Researcher: A histidine from the HEXXH motif typical of metallopeptidases sits in this binding site. The target is a metallopeptidase family protein from Verrucomicrobiales, possibly just one domain, and the minibinder has 66 residues, with two helices joined by a loop.

Target: MSPEHLENLASTVIEQTLRRLPEAIRRAAEACLIETAWMAEAVKHEPDLAEDTLGLFEGQSHEAGEFASGPGDLPRIRLFLDNLWDYAEQDRETFREEVRVTLLHELGHYLGMDEDRVEELGLG

Starting binder: QPPLSRDEIFLAFARRAFRLLRERFGMPASPSRSRSDSPAERRYRRAMADLFDALEALGELFQALQ

Modelled complex:
Amino acid sequence: MSPEHLENLASTVIEQTLRRLPEAIRRAAEACLIETAWMAEAVKHEPDLAEDTLGLFEGQSHEAGEFASGPGDLPRIRLFLDNLWDYAEQDRETFREEVRVTLLHELGHYLGMDEDRVEELGLG
Amino acid sequence: QPPLSRDEIFLAFARRAFRLLRERFGMPASPSRSRSDSPAERRYRRAMADLFDALEALGELFQALQ
């Protein structure tokens, strides 16, 4: 499967996963940059990146971004398609499921961080 | 201050549930999934997916009750 086909397949899964979320949760998730990536390329520029990583959340909660604005502070989720494809043993259906569960794993972490920020800001 | 909307209450509930789930499983704050995972990490990942499925269903139920 070509890199372009994998990117299209993953993007479709990402969109479908987000669309099924309840509106309030989807808006919170969409404040995060959700990107596909290639580990083979990323390791050339990121010496601290663990090369067996399937998905990675970086940054702080949406609310925290107001206080620490900078490129490295933006919330971002990366899904490493080459690693996910290998983990799925080159099976299309398994790859779609692993993209979904990996995205949800990182979103769950991100959303749990935001609860702490909501309380700190006195919104509740 | 205006009262929280239904969506804001639902989001607050969901955020709290995600935090409690992470704490129950003793998961680190470092948010990554690696190819090599432990049985505890697999259970956590499954519980996380189930929570999202439950929140989807709960959101649909609230819509149907309107």

Modeller: All the structures and binding effects here are computed, not measured, and may be mistaken. Each step edits the running best, and only improvements carry forward.

Researcher: What do S30→N and S36→R do in the binder's loop?

Modeller: They are predicted to be harmless, with no real gain. N30 now grazes target F57, while R36 only brushes target D52, as the serine did. The starting design remains the running best.

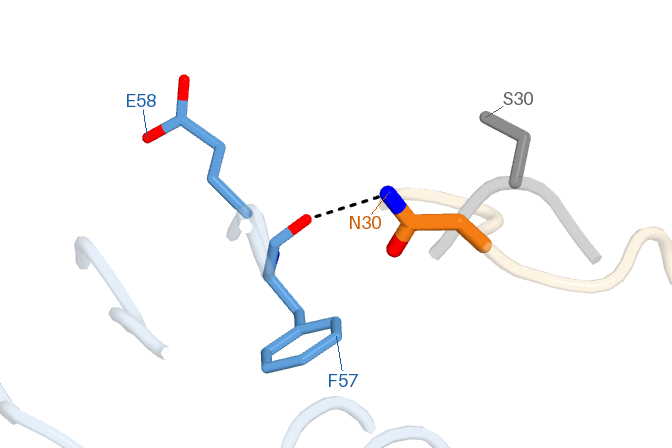
S30→N is shown with the old side chain in gray, the new one in orange, and target F57 and E58 in blue. Throughout, dashed lines are the polar contacts of just the one model drawn; only those that persist from model to model count as bonds in the text.

Researcher: And L11→I in helix 1, with F52→S in helix 2?

Modeller: The predicted effect is strongly negative. Originally, L11 rests on target I25 and A28, and F52 lies against target L21, L104, L107, G108 and L111. The edited binder cannot be placed reliably, so I can only infer that a small polar serine leaves that hydrophobic patch unfilled.

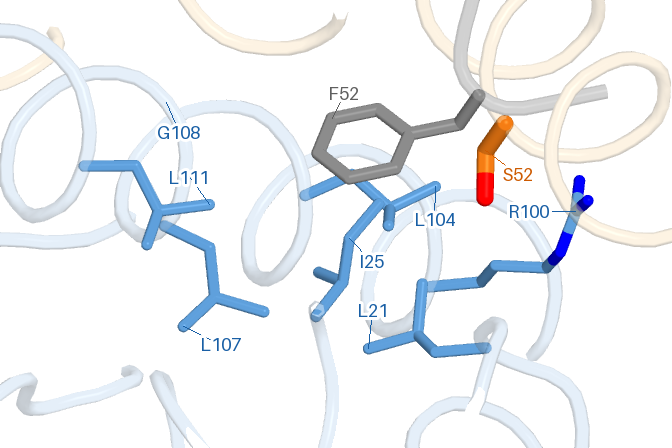
F52→S is shown with target L21, L104, L107, G108 and L111.

Researcher: What about A14→L and R15→Y, both in helix 1?

Modeller: That step is far inferior by the score. Beforehand, A14 touches target I25, and R15 meets target L111, D114 and E115, forming a salt bridge with D114. No dependable complex emerges afterward, leaving crowding and lost charge as guesses.

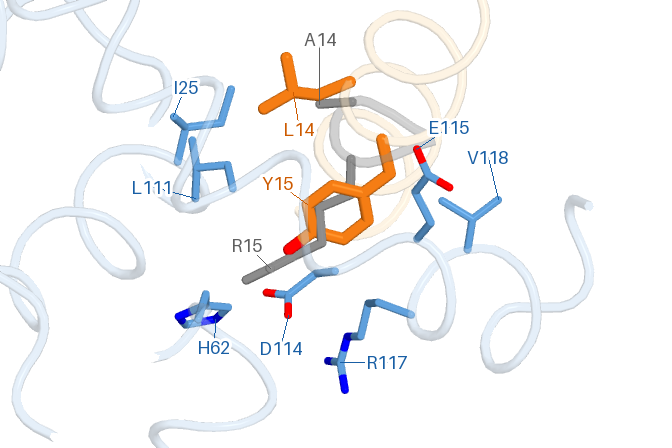
A14→L and R15→Y appear with target I25, L111, D114 and E115.

Researcher: Suppose helix 1 takes R15→L and F18→V.

Modeller: This is expected to reduce affinity. L15 touches target L111 and V118 but cannot pair with D114. F18 spans target G108 and L111, whereas the shorter valine reaches only G108. Either loss could matter.

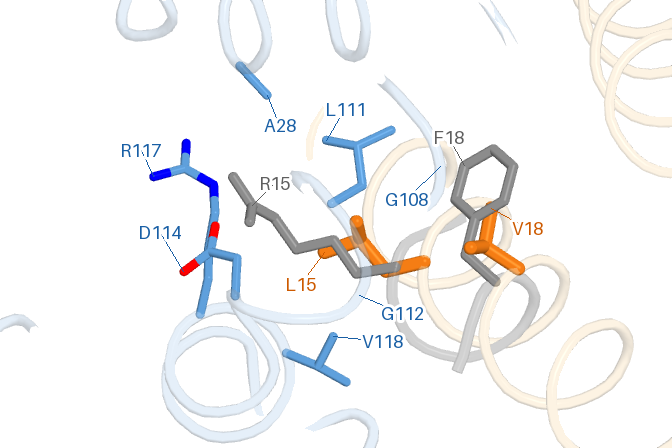
R15→L and F18→V are drawn with target G108, L111, D114 and V118.

Researcher: How do L11→D and R19→N fare in that helix?

Modeller: They are predicted to be very harmful. D11 gives up the leucine's contacts with target I25 and A28 and merely skims A24. N19 hydrogen-bonds to the backbone of target G112, replacing salt bridges to D116 and E119. A carboxylate probably suits the nonpolar patch poorly, though the two edits cannot be separated.

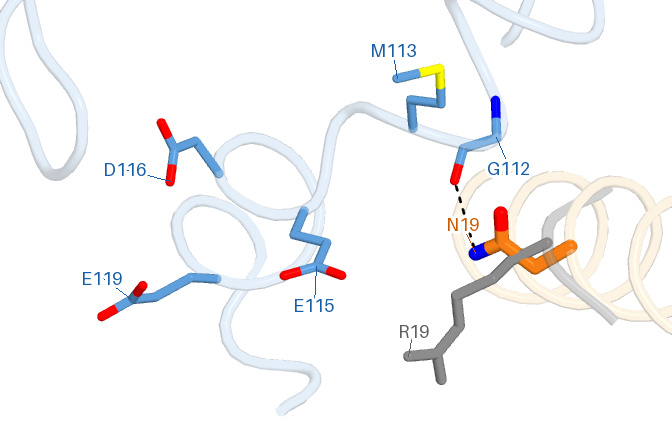
R19→N is shown with target G112, E115, D116 and E119.

Researcher: What comes of R15→D with the loop edit R35→K?

Modeller: The predicted effect is negative. K35 extends beyond target D52 to L54, N83 and Y87, and pairs with D86. D15, however, loses the arginine's contacts and touches only target V118. An acid near the target's acidic stretch plausibly outweighs the loop's gains.

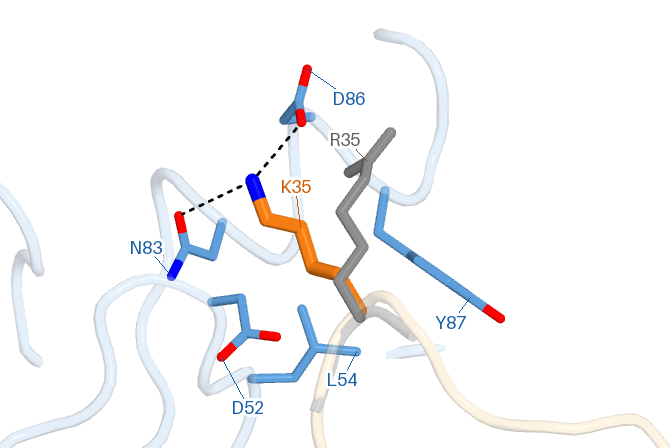
R35→K appears with target D52, L54, N83, D86 and Y87.

Researcher: And P31→K with R33→I, both in the loop?

Modeller: Affinity is expected to stay about level, so neither is kept. Glancing contacts become backbone hydrogen bonds, from K31 to target F57 and from I33 to target L54 and G55. I33 also meets target T102 and H105. The contacts don't explain the lack of benefit.

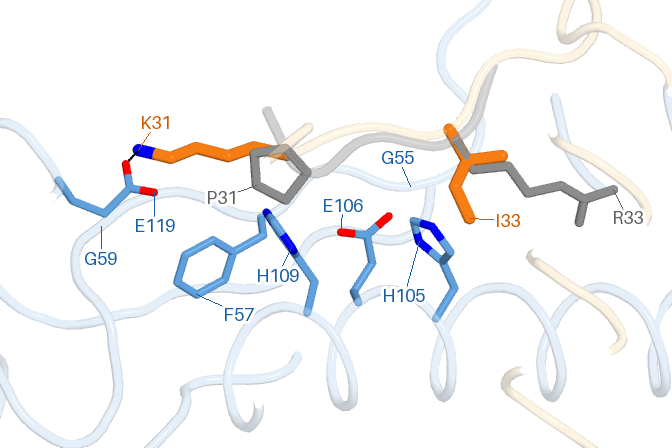
P31→K and R33→I are shown with target G55, F57, H105 and E106.

Researcher: What if F18→V comes with M48→F in helix 2?

Modeller: The pair is inferior by the score. F48 adds target H105 to the methionine's contact with G108, but V18 again falls short of target L111. Both steps containing V18 lose ground, suggesting that reach matters there, although neither isolates it.

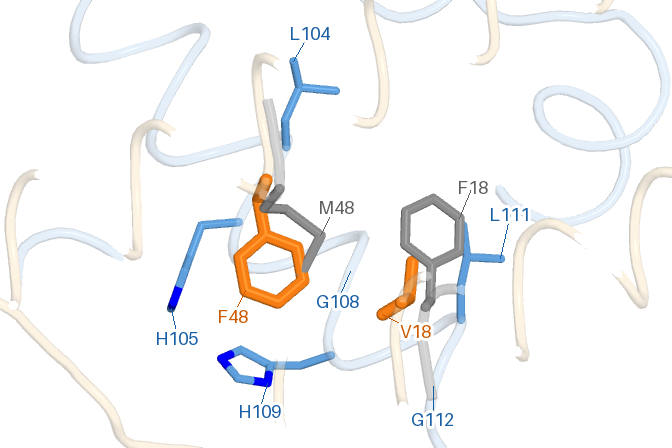
F18→V and M48→F are drawn with target H105, G108 and L111.

Researcher: How about F52→M and E56→S in helix 2?

Modeller: They are expected to reduce affinity sharply. Of the phenylalanine's partners, M52 retains only target L104. S56 trades the glutamate's packing against target R20 for a hydrogen bond to its backbone and contact with P22. Methionine is hydrophobic, but apparently cannot cover the patch as a broad ring does.

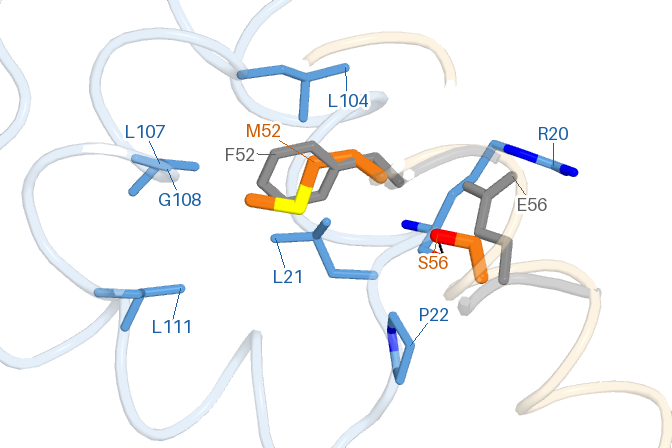
F52→M and E56→S appear with target R20, P22, L104 and L111.

Researcher: What do P31→W and R35→M do in the loop?

Modeller: Their predicted effect is neutral. W31 lies against target H105 and H109, where proline made only faint contacts nearby. M35 keeps target D52 and adds L54, N83, D86 and Y87. More loop contact again brings no clear advantage.

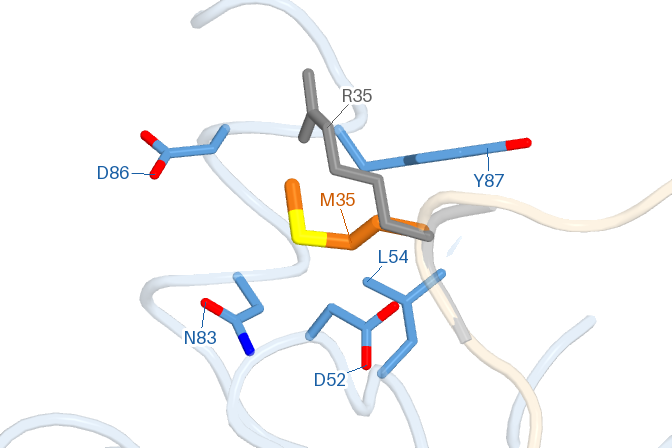
R35→M is shown with target D52, L54, N83, D86 and Y87.

Researcher: And P31→L in the loop, with A49→V in helix 2?

Modeller: This step is expected to enhance affinity greatly, and it becomes the running best. A49 had no stable partner, while V49 reaches target V101 and L104, beside the patch under binder F52. L31 only grazes target E106 and H109, and binder Y44 moves from target H105 to H109. Extended hydrophobic packing is a plausible cause, but neither edit can take sole credit.

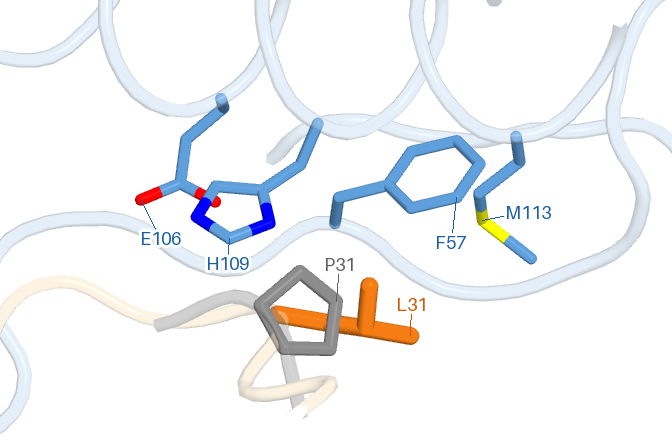
P31→L is drawn with target F57, E106, H109 and M113.

Researcher: On that background, what about R19→M and S36→F?

Modeller: They are predicted to be severely harmful. M19 keeps target E115 but loses the salt bridges to D116 and E119. F36 finds no lasting partner, where serine brushed target D52. The binder also shifts, and its F18 leaves target L111.

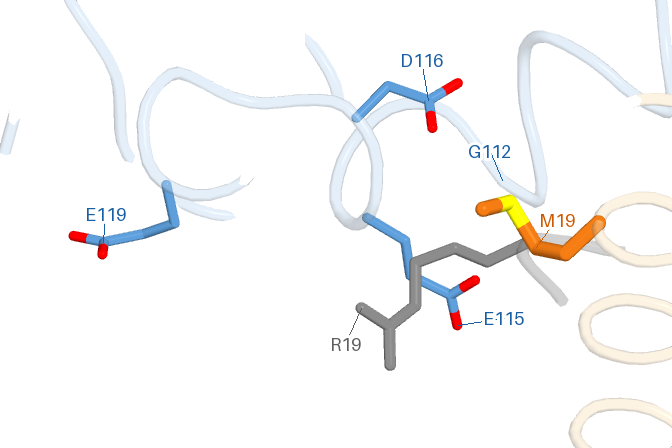
R19→M appears with target G112, E115, D116 and E119.

Researcher: And R19→D with S36→Y at the same positions?

Modeller: The result is far inferior by the score. D19 scarcely reaches target G112, Y36 has no stable contact, and the binder shifts again. Asparagine, methionine and aspartate at binder position 19 all remove a positive charge near target acids, a possible common cause, though each comes with another edit.

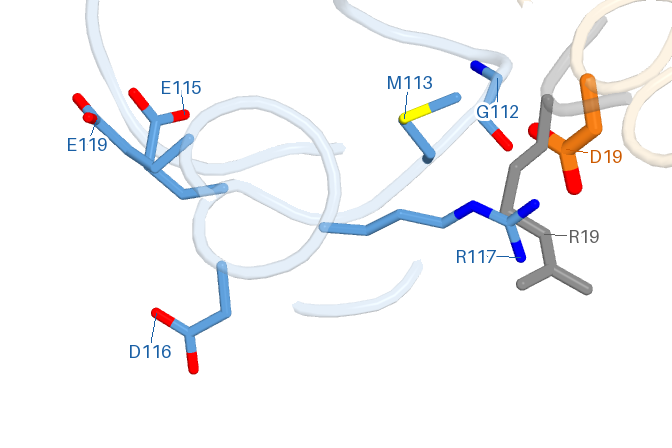
R19→D is shown with target G112, D116 and E119.

Researcher: What happens with R15→N and F52→W?

Modeller: Together they are expected to reduce affinity. W52 keeps the phenylalanine's partners, adds target I25 and hydrogen-bonds to the backbone of L104. However, binder V49 loses target L104, and N15 keeps target L111 without the D114 salt bridge. The cost could lie in the lost charge or in the larger ring disturbing its neighbours.

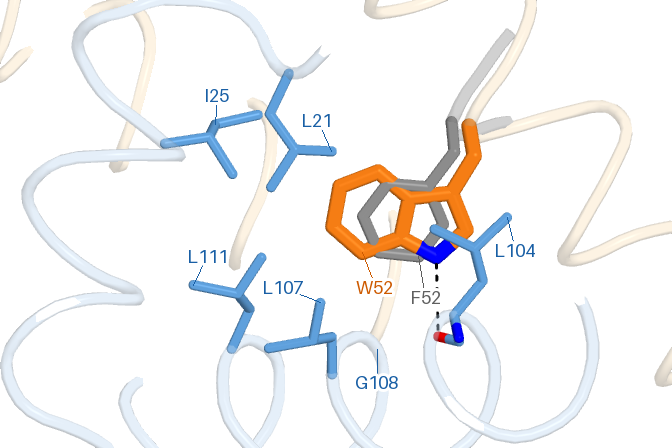
F52→W is drawn with target L21, I25, L104, L107, G108 and L111.

Researcher: How does R15→Y do alongside S36→K?

Modeller: The predicted effect is strongly negative. Y15 touches target A28, L111, R117 and V118 but forfeits the D114 salt bridge, while K36, like serine, just skims target D52. Extra packing seems a poor substitute for the arginine.

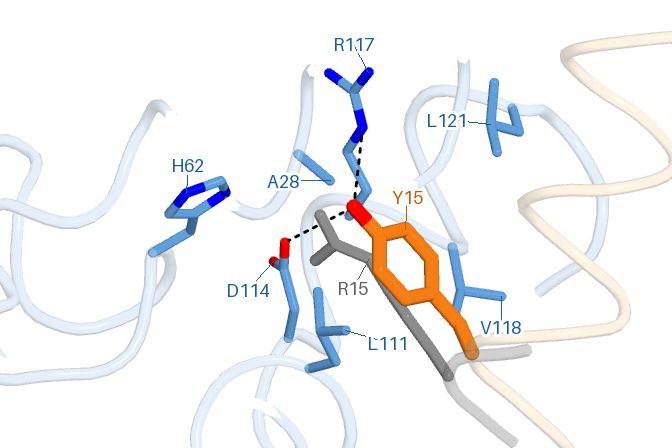
R15→Y appears with target A28, L111, D114, R117 and V118.

Researcher: What of A12→K in helix 1 and M48→Q in helix 2?

Modeller: They are predicted to be harmless but no better, so the running best stands. K12 loses the alanine's faint touch on target E115. Q48 hydrogen-bonds to target H105, where methionine rested on H105 and G108, so a polar side chain appears acceptable beside this histidine.

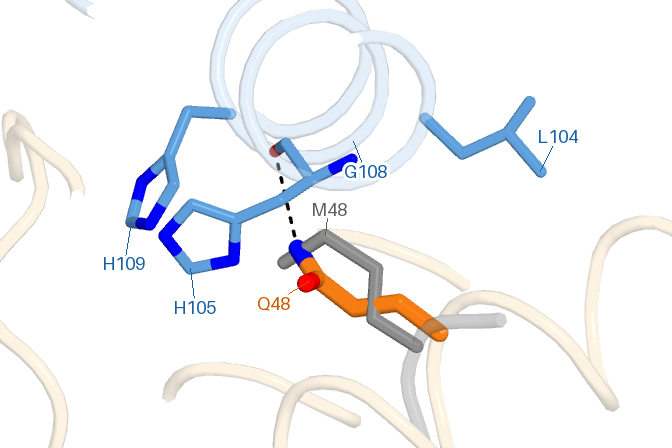
M48→Q is shown with target L104, H105, G108 and H109.

Researcher: And the loop edit S32→T with F52→I?

Modeller: That pair is expected to reduce affinity greatly. T32 touches target L56 just as serine does, but I52 keeps only target L104. As with methionine, the likely problem is incomplete coverage of the leucine patch.

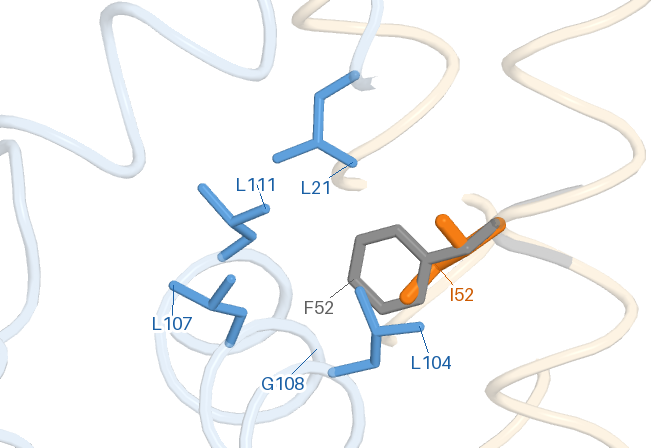
F52→I is drawn with target L21, L104, L107, G108 and L111.

Researcher: What do S30→N and S32→P do in the loop?

Modeller: They are predicted to be helpful, and both join the running best. N30 exchanges a slight touch on target H109 for a hydrogen bond to the backbone of F57. P32 stays against target L56, and binder R22 gains a salt bridge to target D114. Proline may stiffen the loop in a useful shape. S30→N brought no gain earlier, but its partner edit and background differed, so the credit stays shared.

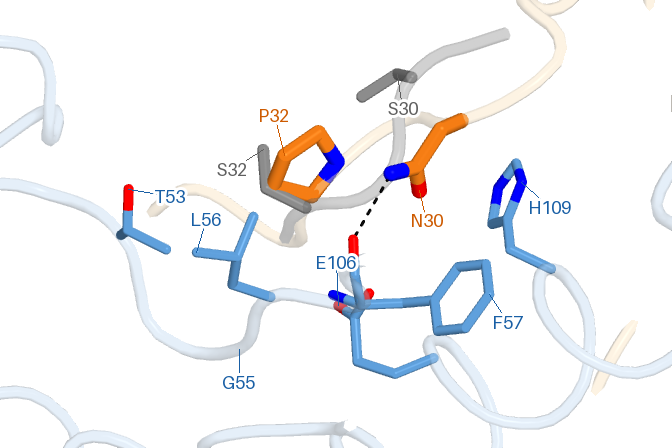
S30→N and S32→P appear with target L56, F57 and H109.

Researcher: How about R35→K with E56→V?

Modeller: The step is about equal by the score and is not kept. K35 preserves the arginine's backbone hydrogen bond with target D52 and its salt bridge with D86. V56 gives up a salt bridge to target R20 but touches both R20 and L21.

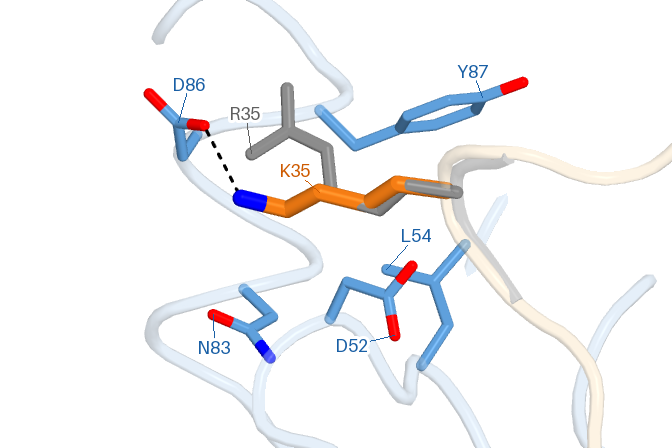
R35→K is shown with target D52, L54, N83, D86 and Y87.

Researcher: Which design is best overall?

Modeller: The one carrying S30→N, P31→L, S32→P and A49→V. It is far superior to the start by the score, and its interface is predicted with confidence.

Final binder: QPPLSRDEIFLAFARRAFRLLRERFGMPANLPRSRSDSPAERRYRRAMVDLFDALEALGELFQALQ

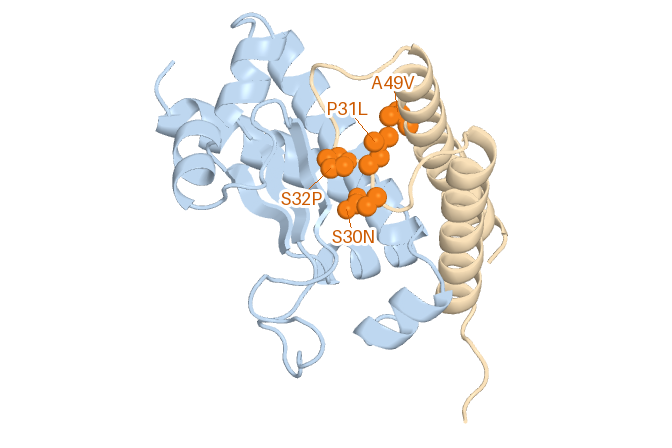
The whole final complex is shown with the target in pale blue, the binder in pale orange, and side chains that differ from the start as orange spheres.

Researcher: So what does this target want from a binder?

Modeller: The predictions favor a hydrophobic core with positive charge at its edge, although paired edits make each positional lesson an inference. Binder F52 covers the target's leucines around G108, whose lack of a side chain probably leaves room for a ring. Binder V49 extends that core over target L104, and binder F18 reaches target L111. Binder F10, L11, A14 and L55 cover the nonpolar surface around target I25 and A28.

At the edge, arginines are favored at binder positions 15 and 19, near the target's acidic stretch from D114 to E119. Individual salt bridges may not be the whole explanation: in the final model, binder R22 pairs with target D114, while those two arginines lie against target L111 to M113.

The favored loop carries N30, L31 and P32 and runs along the target strand from L54 to F57, with binder R33 making backbone hydrogen bonds to it. Binder positions 33, 35, 48 and 56 tolerate some variation, but extra contacts there bring no evident gain. The predictions argue against smaller, nonaromatic side chains at binder positions 18 and 52, an acid at 11, and giving up either arginine at 15 or 19.